The target was blasticidin-S deaminase from Actinomycetes.

Target sequence: MADLRDLSDADFALIEHARQIVESNGDGSISTMGSAARSTTGEIFGAINLYHFTGGPCAELVVLGVAAAHGVRSLETIVAVGDEGRGPVGPCGRCRQVLFDYHPQIRVLLPTGAEGVKSVAIGDLLPYGGRWDVELGTQPYEPT

Starting minibinder sequence: PIKTTIFDYQQFVLAKITEYREIDGELYNVITYLQFNKEGKLLSVVQRFDSDNEVIYKNDKDAVDAEAYYKDGKYYVVVN

The two are predicted to dock like this:
Amino acid sequence: MADLRDLSDADFALIEHARQIVESNGDGSISTMGSAARSTTGEIFGAINLYHFTGGPCAELVVLGVAAAHGVRSLETIVAVGDEGRGPVGPCGRCRQVLFDYHPQIRVLLPTGAEGVKSVAIGDLLPYGGRWDVELGTQPYEPT
Amino acid sequence: PIKTTIFDYQQFVLAKITEYREIDGELYNVITYLQFNKEGKLLSVVQRFDSDNEVIYKNDKDAVDAEAYYKDGKYYVVVN
Repeated sequence: MADLRDLSDADFALIEHARQIVESNGDGSISTMGSAARSTTGEIFGAINLYHFTGGPCAELVVLGVAAAHGVRSLETIVAVGDEGRGPVGPCGRCRQVLFDYHPQIRVLLPTGAEGVKSVAIGDLLPYGGRWDVELGTQPYEPT
Repeated sequence: PIKTTIFDYQQFVLAKITEYREIDGELYNVITYLQFNKEGKLLSVVQRFDSDNEVIYKNDKDAVDAEAYYKDGKYYVVVN
């Protein structure tokens, strides 16, 4: 059973940050999703998607790159927000796998239907998913 | 003074309420986040009380009696 947690005040602020990115900088076609992530020490990174038919990056993946460029590889929470008032949107399958492989402890803020927007562990978004094994059949990150 | 901001999202309505409140001689900046479904039913209440001495977090749906309603093309929030 997925562990659906209520949003903290920091989670609401993260949603607003992602919303501001896409509402201020989106173009309605190439960039229509904003994303923001909070590190385990409280740092916030934001980015926007880049659509391309060859497989342009979702906003979440760009956020991971932005954080890495600042030396931050321990992210606590991430959200993606669609333009035109769509609000939080759950990550696509590629983003779920990348998040699980690199940030297995991360929580994702997404709509859960009648329960509203909740915080959900990435592992609950990819049940029975395969994990990248770099060394001897072990995962690069361990879930807790 | 009380400031209320309403976000009308596709699947839910969010209200952010900011106010100052004195509790036992301590002045707090209080931020209340309310989530509603599109029918106006309250789904969650999350609050942060921020003062010079401390920050207090509360997550208690029963802390606030509120509903949202749609009128003339936008949402309104009533807190009882």

All structures and effects on binding described here were predicted by computation, and only experiment could confirm them.

The first candidate carried Arg48Tyr, on the binder's fourth strand, where the arginine lay against target Asp9 and formed a salt bridge with it. By the score, it was inferior to the starting design, which remained the incumbent. No reliable binding pose was obtained. Tyrosine is neutral, so the loss of a positive charge opposite the aspartate was a plausible cause.

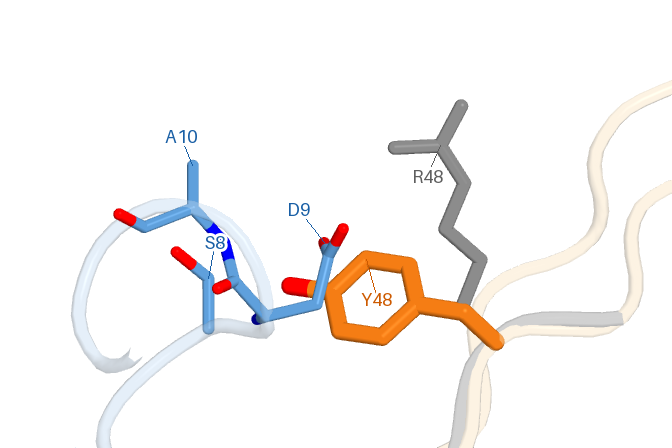
Arg48Tyr laid onto the earlier pose, with the old side chain in gray, the new one in orange and target Ser8, Asp9 and Ala10 in blue. Here and below, any dashes link polar atoms that lie close in one sampled model; a bond that most other predictions lack is treated as absent in the text.

Arg48Phe replaced the same partner of target Asp9 with a nonpolar ring. This candidate was also inferior by the score, and its placement on the target was uncertain. Together, the two results suggested that aromatic bulk was a poor substitute for a flexible, basic side chain beside this carboxylate.

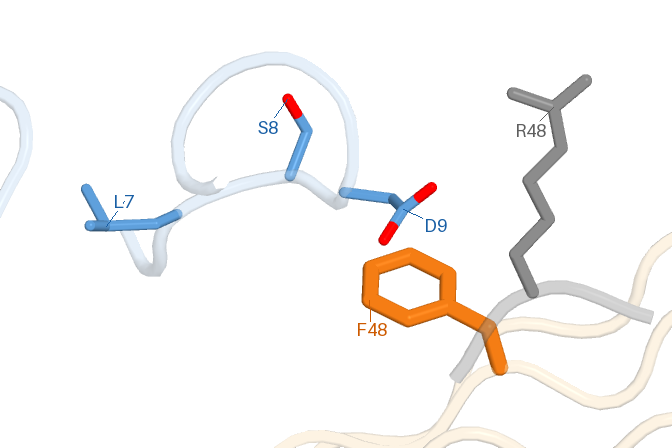
Arg48Phe beside target Leu7, Ser8 and Asp9.

The next mutation, Phe12Leu, altered a binder loop residue that rested on target Pro88 and Val117. The score placed it as inferior to the incumbent. The complex could not be modelled with confidence, leaving no new contacts to interpret. Since leucine is also hydrophobic, the position was probably sensitive to side-chain shape.

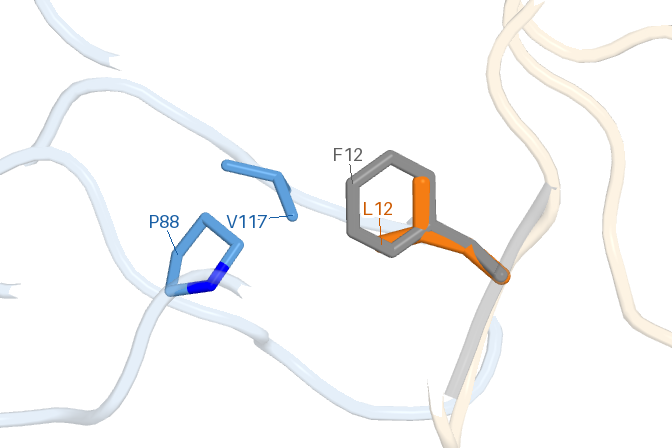
Binder mutation Phe12Leu with target Pro88 and Val117.

In another binder loop, Asn59 touched target Asp6 and made a hydrogen bond to it. Its mutation, Asn59His, proved inferior by the score and yielded no dependable pose. The larger imidazole ring may have fitted poorly where the amide had been, although no contacts were available to support this.

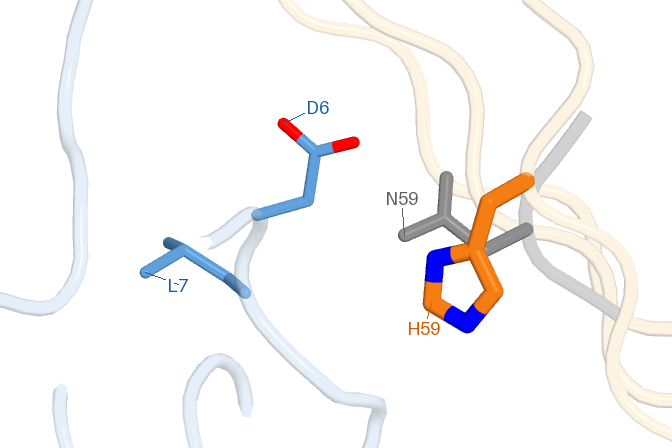
Asn59His near target Asp6 and Leu7.

Leu14Ile exchanged one isomer for another on the binder's second strand, where leucine contacted Phe12 of the target helix. The candidate was far superior by the score and became the incumbent. Ile14 met the same target ring, so the contacts alone did not explain the gain. Isoleucine branches at the beta carbon and generally favors strands, and it may have steadied this part of the sheet or fitted the ring more closely.

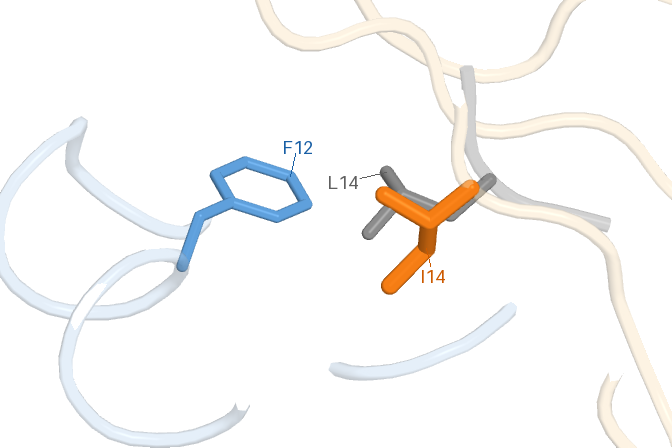
Leu14Ile against target Phe12.

With Ile14 carried forward, Tyr33Val shortened a third-strand residue that lay across target Asp9 and Phe12. The result was markedly inferior by the score. Val33 kept both partners and also touched target Leu7 and Ser8, while binder Phe7 and Lys16 reached target Phe12 and binder Ser44 reached target Asp6. However, binder Lys16 lost the salt bridge to target Glu16 that it made in the incumbent, and binder Val46 parted from target Asp9 and Phe12. Removing the ring apparently let the interface settle into a less favorable arrangement, despite the added contacts.

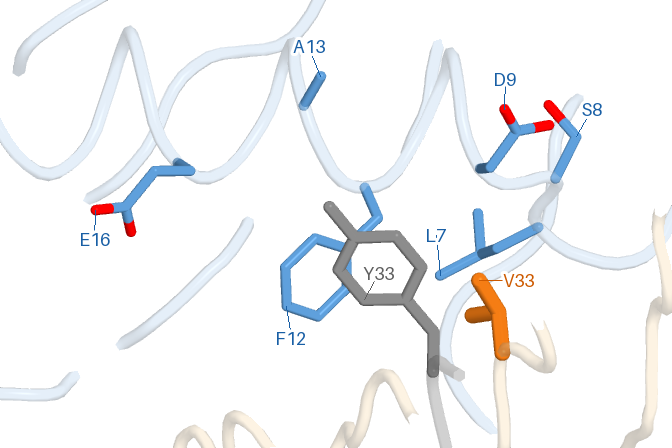
Tyr33Val among target Leu7, Ser8, Asp9, Phe12, Ala13 and Glu16.

Lys16Asp reversed the charge of the second-strand lysine that paired with target Glu16. By the score, this candidate was far inferior, and no trustworthy pose emerged. A short acidic side chain could not sustain the salt bridge and would be expected to repel the glutamate.

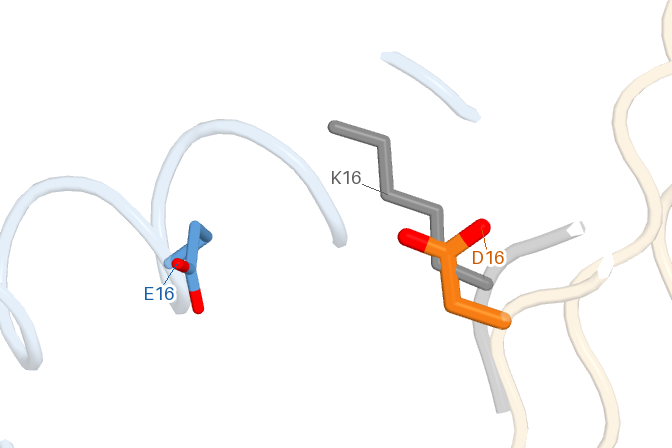
Lys16Asp opposite target Glu16.

Binder Tyr9, in a loop, contacted target Arg19, Gly85 and Gly87. The Tyr9Asp candidate was inferior by the score, and by a wide margin. The aspartate stayed against both glycines but lost Arg19, despite their opposite charges. Binder Gln11 gained contacts with target Gly87 and Pro88 and a hydrogen bond to the backbone of target Arg86, whereas binder Lys16 lost its salt bridge to target Glu16 and binder Gln35 left target Gly116. The reach and flat face of tyrosine seemed better suited to spanning the target's helix and loop.

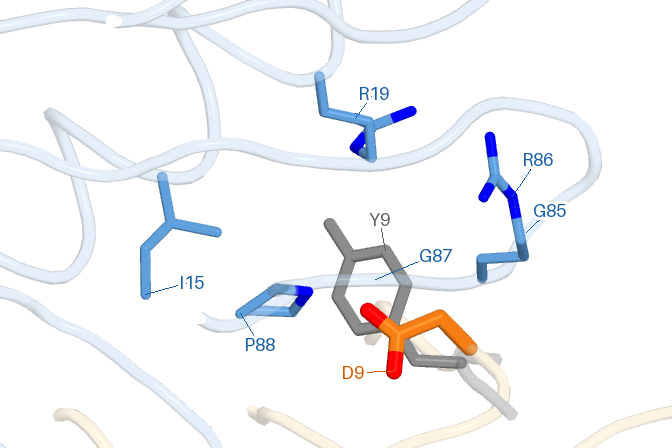
Tyr9Asp with target Ile15, Arg19 and the loop from Gly85 to Pro88.

Ser44Glu lengthened a fourth-strand residue that only grazed target Phe12. This mutation was inferior to the incumbent by the score. Glu44 contacted target Asp6, Leu7 and Phe12 and hydrogen-bonded to the Leu7 backbone, and binder Gln35 gained contact with target Phe12. The new carboxylate nevertheless sat close to that of Asp6, and their repulsion probably outweighed the extra interactions.

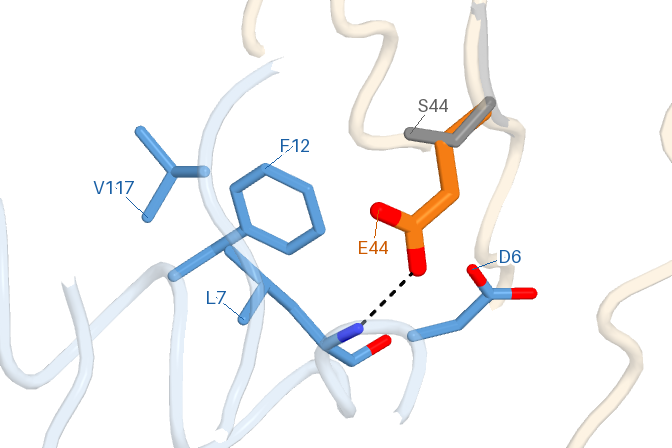
Ser44Glu with target Asp6, Leu7, Phe12 and Val117.

Gln10Asn removed a methylene from a binder loop residue that leaned on target Arg86 and shared a backbone-to-backbone hydrogen bond with target Gly85. The candidate was about equal by the score, and the incumbent was retained. Asn10 preserved both interactions. A bond between main-chain atoms need not depend on side-chain length, which likely accounted for the tolerance.

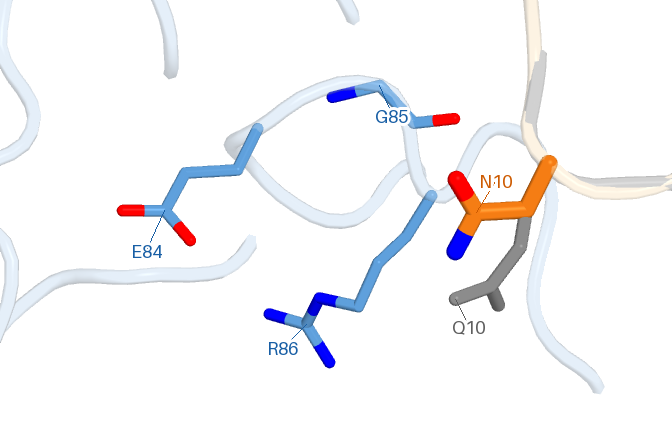
Gln10Asn alongside target Glu84, Gly85 and Arg86.

Phe12Val returned to the binder phenylalanine that rested on target Pro88 and Val117. The score showed it to be greatly superior, and the new incumbent carried Phe12Val/Leu14Ile. Val12 sat against target Gly116 and Val117, while binder Tyr9 picked up the contact with Pro88. A compact, beta-branched residue may have let the loop seat itself in a way that phenylalanine and leucine did not. Leucine had been tested before Ile14 was present, however, so the two replacements were not strictly comparable.

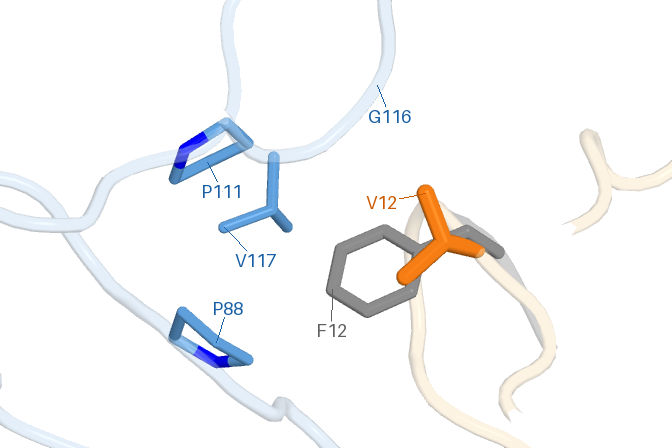
Binder mutation Phe12Val with target Pro88, Pro111, Gly116 and Val117.

On the fourth strand, Val46Ala trimmed a side chain that touched target Ser8, Asp9 and Phe12. It was superior by the score and joined the two mutations already in the incumbent. Ala46 kept the same partners. Elsewhere, binder Ser44 came into contact with target Asp6, while binder Asn59 lost its hydrogen bond to that residue. The smaller side chain perhaps allowed the strand to lie closer to the start of the target helix, and the Asn59 bond appeared dispensable in this setting.

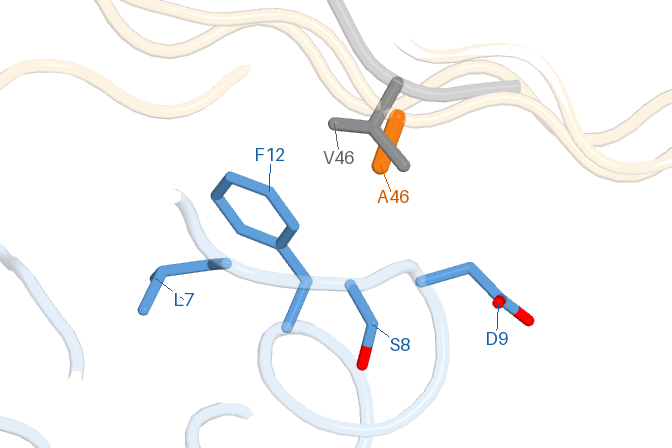
Val46Ala facing target Leu7, Ser8, Asp9 and Phe12.

Lys58Ser changed a fifth-strand residue that had no persistent contact with the target. By the score, candidate and incumbent were comparable, and the mutation was not kept. Ser58 likewise found no stable partner, although neighboring Asn59 gained a hydrogen bond to the backbone of target Leu7. The result was consistent with a side chain lying outside the interface.

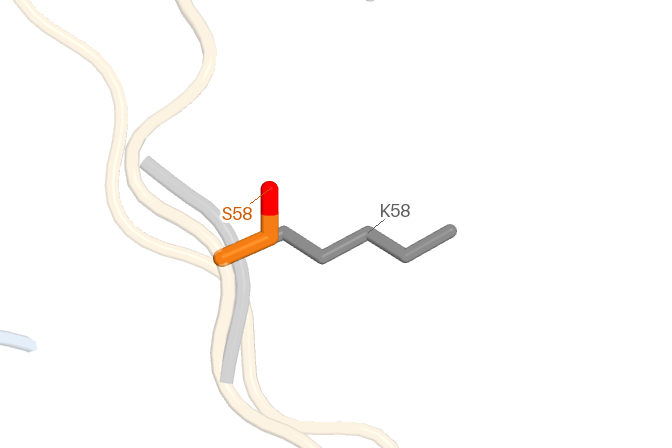
Lys58Ser, with no target residue near enough to be drawn.

Binder Gln35, on the third strand, lay against target Phe12 and Val117 and hydrogen-bonded to the Val117 backbone. Gln35Val gave a candidate that was far inferior by the score and could not be positioned reliably. Valine lacks both the amide needed for that bond and the length of glutamine, and either loss could have mattered. Its preference for strands was evidently not enough to compensate.

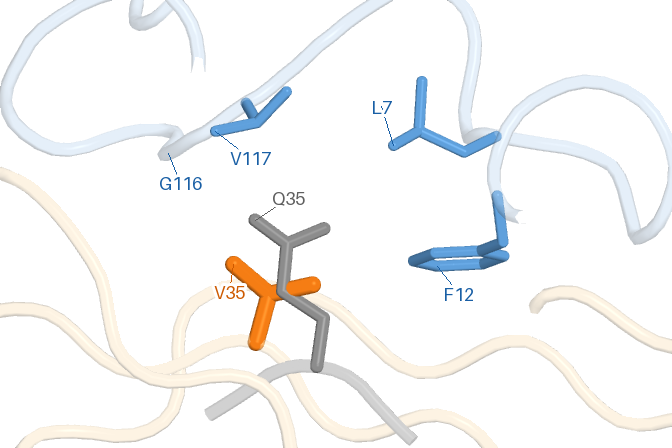
Gln35Val with target Leu7, Phe12, Gly116 and Val117.

Gln11Asn shortened the binder loop residue that touched target Pro111. The score was essentially unchanged, so the incumbent stood. Asn11 still reached Pro111, and binder Tyr9 added a contact with target Arg86. Either amide therefore seemed adequate here.

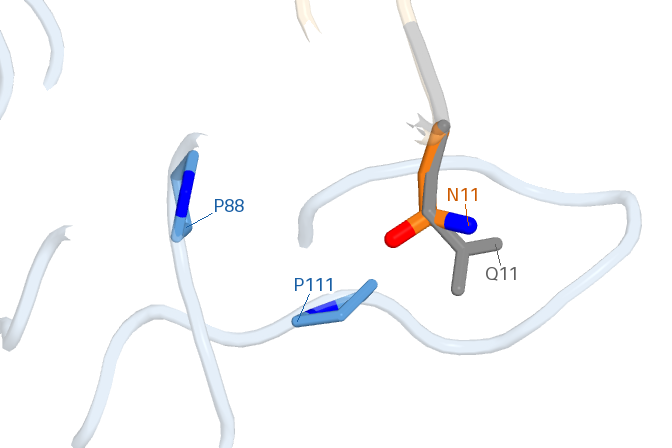
Gln11Asn near target Pro88 and Pro111.

Leu43His introduced a polar ring on the fourth strand, where leucine made only glancing contact with target Ala114, Glu115 and Gly116. The candidate was substantially inferior by the score. His43 held no consistent target contact, the binder shifted on the target, and binder Tyr9 lost contact with target Ile15. The leucine may have helped set the binder's orientation or supported its local structure, since its faint contacts hardly explained so large an effect.

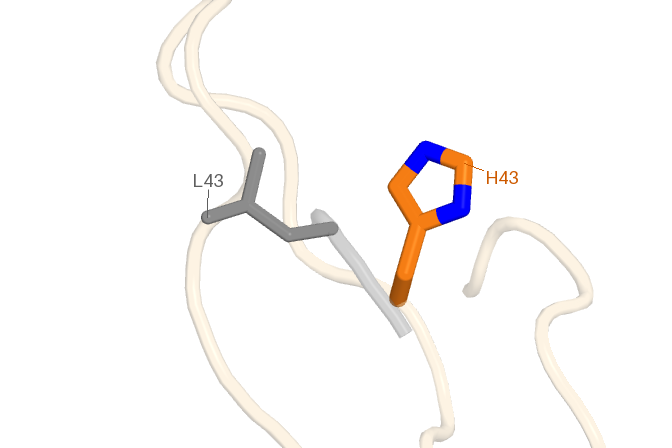
Leu43His, with the old binder laid onto the new pose and no target residue close enough to be drawn.

Tyr33Lys placed a positive charge where the binder tyrosine covered target Asp9 and Phe12. Judged by the score, it was far inferior to the incumbent, and its binding pose was unresolved. Lysine might in principle have paired with Asp9, but it lacks a broad, rigid surface. Taken with the valine result, this suggested that the position depended on the tyrosine ring.

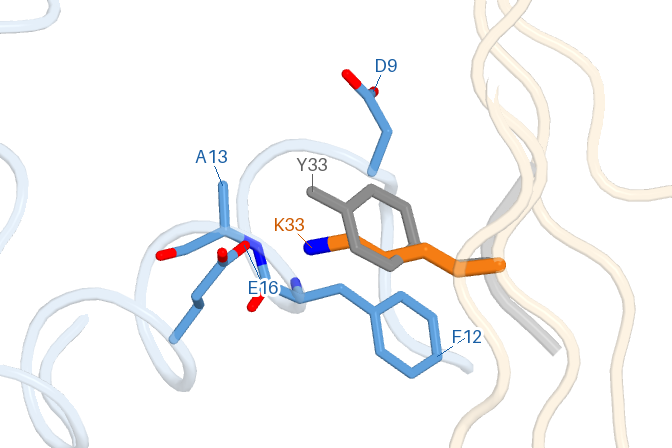
Tyr33Lys laid onto the earlier pose, with target Asp9, Phe12, Ala13 and Glu16.

The best design in the series thus carried Phe12Val/Leu14Ile/Val46Ala. It was far superior to the starting design by the score, and its interface was predicted with confidence.

Final minibinder sequence: PIKTTIFDYQQVVIAKITEYREIDGELYNVITYLQFNKEGKLLSVAQRFDSDNEVIYKNDKDAVDAEAYYKDGKYYVVVN

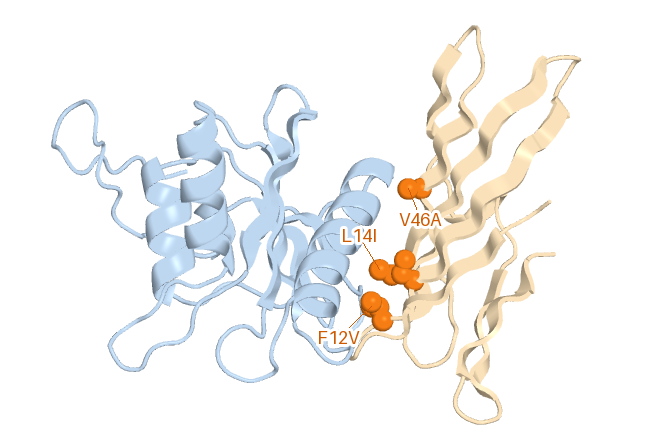
The whole final complex, with the target in pale blue, the binder in pale orange and the side chains of Phe12Val/Leu14Ile/Val46Ala as orange spheres.

Overall, the predictions favored a binder sheet that surrounded target Phe12 with closely fitted side chains: beta-branched Ile14, aromatic Tyr33, small Ala46 and Gln35, whose amide also bonded to the backbone of target Val117. They favored basic residues opposite the acids of the same helix, with binder Lys16 paired to target Glu16 and binder Arg48 beside target Asp9, although the latter pair remained only a packing contact in the final model. In the binder loop, the preferred residues were a compact Val12 against target Gly116 and Val117 and an aromatic Tyr9 reaching from target Ile15 and Arg19 to Gly87 and Pro88. Binder Phe7 lay on target Glu16 and Arg19 but was never varied. Binder positions 10 and 11 accepted either amide, with position 10 keeping its backbone bond to target Gly85, and position 58 tolerated serine.

The predictions disfavored acidic residues near the target's carboxylates, as at binder positions 16 and 44, and the replacement of either interface tyrosine at positions 9 and 33 with the nonaromatic residues tried. They also weighed against aromatic rings at binder position 48, valine at 35, leucine at 12 and histidine at 43 or 59. Additional contacts did not in themselves improve predicted binding, and the gains came from reshaping or shrinking hydrophobic side chains while the charged partners of the target helix were kept.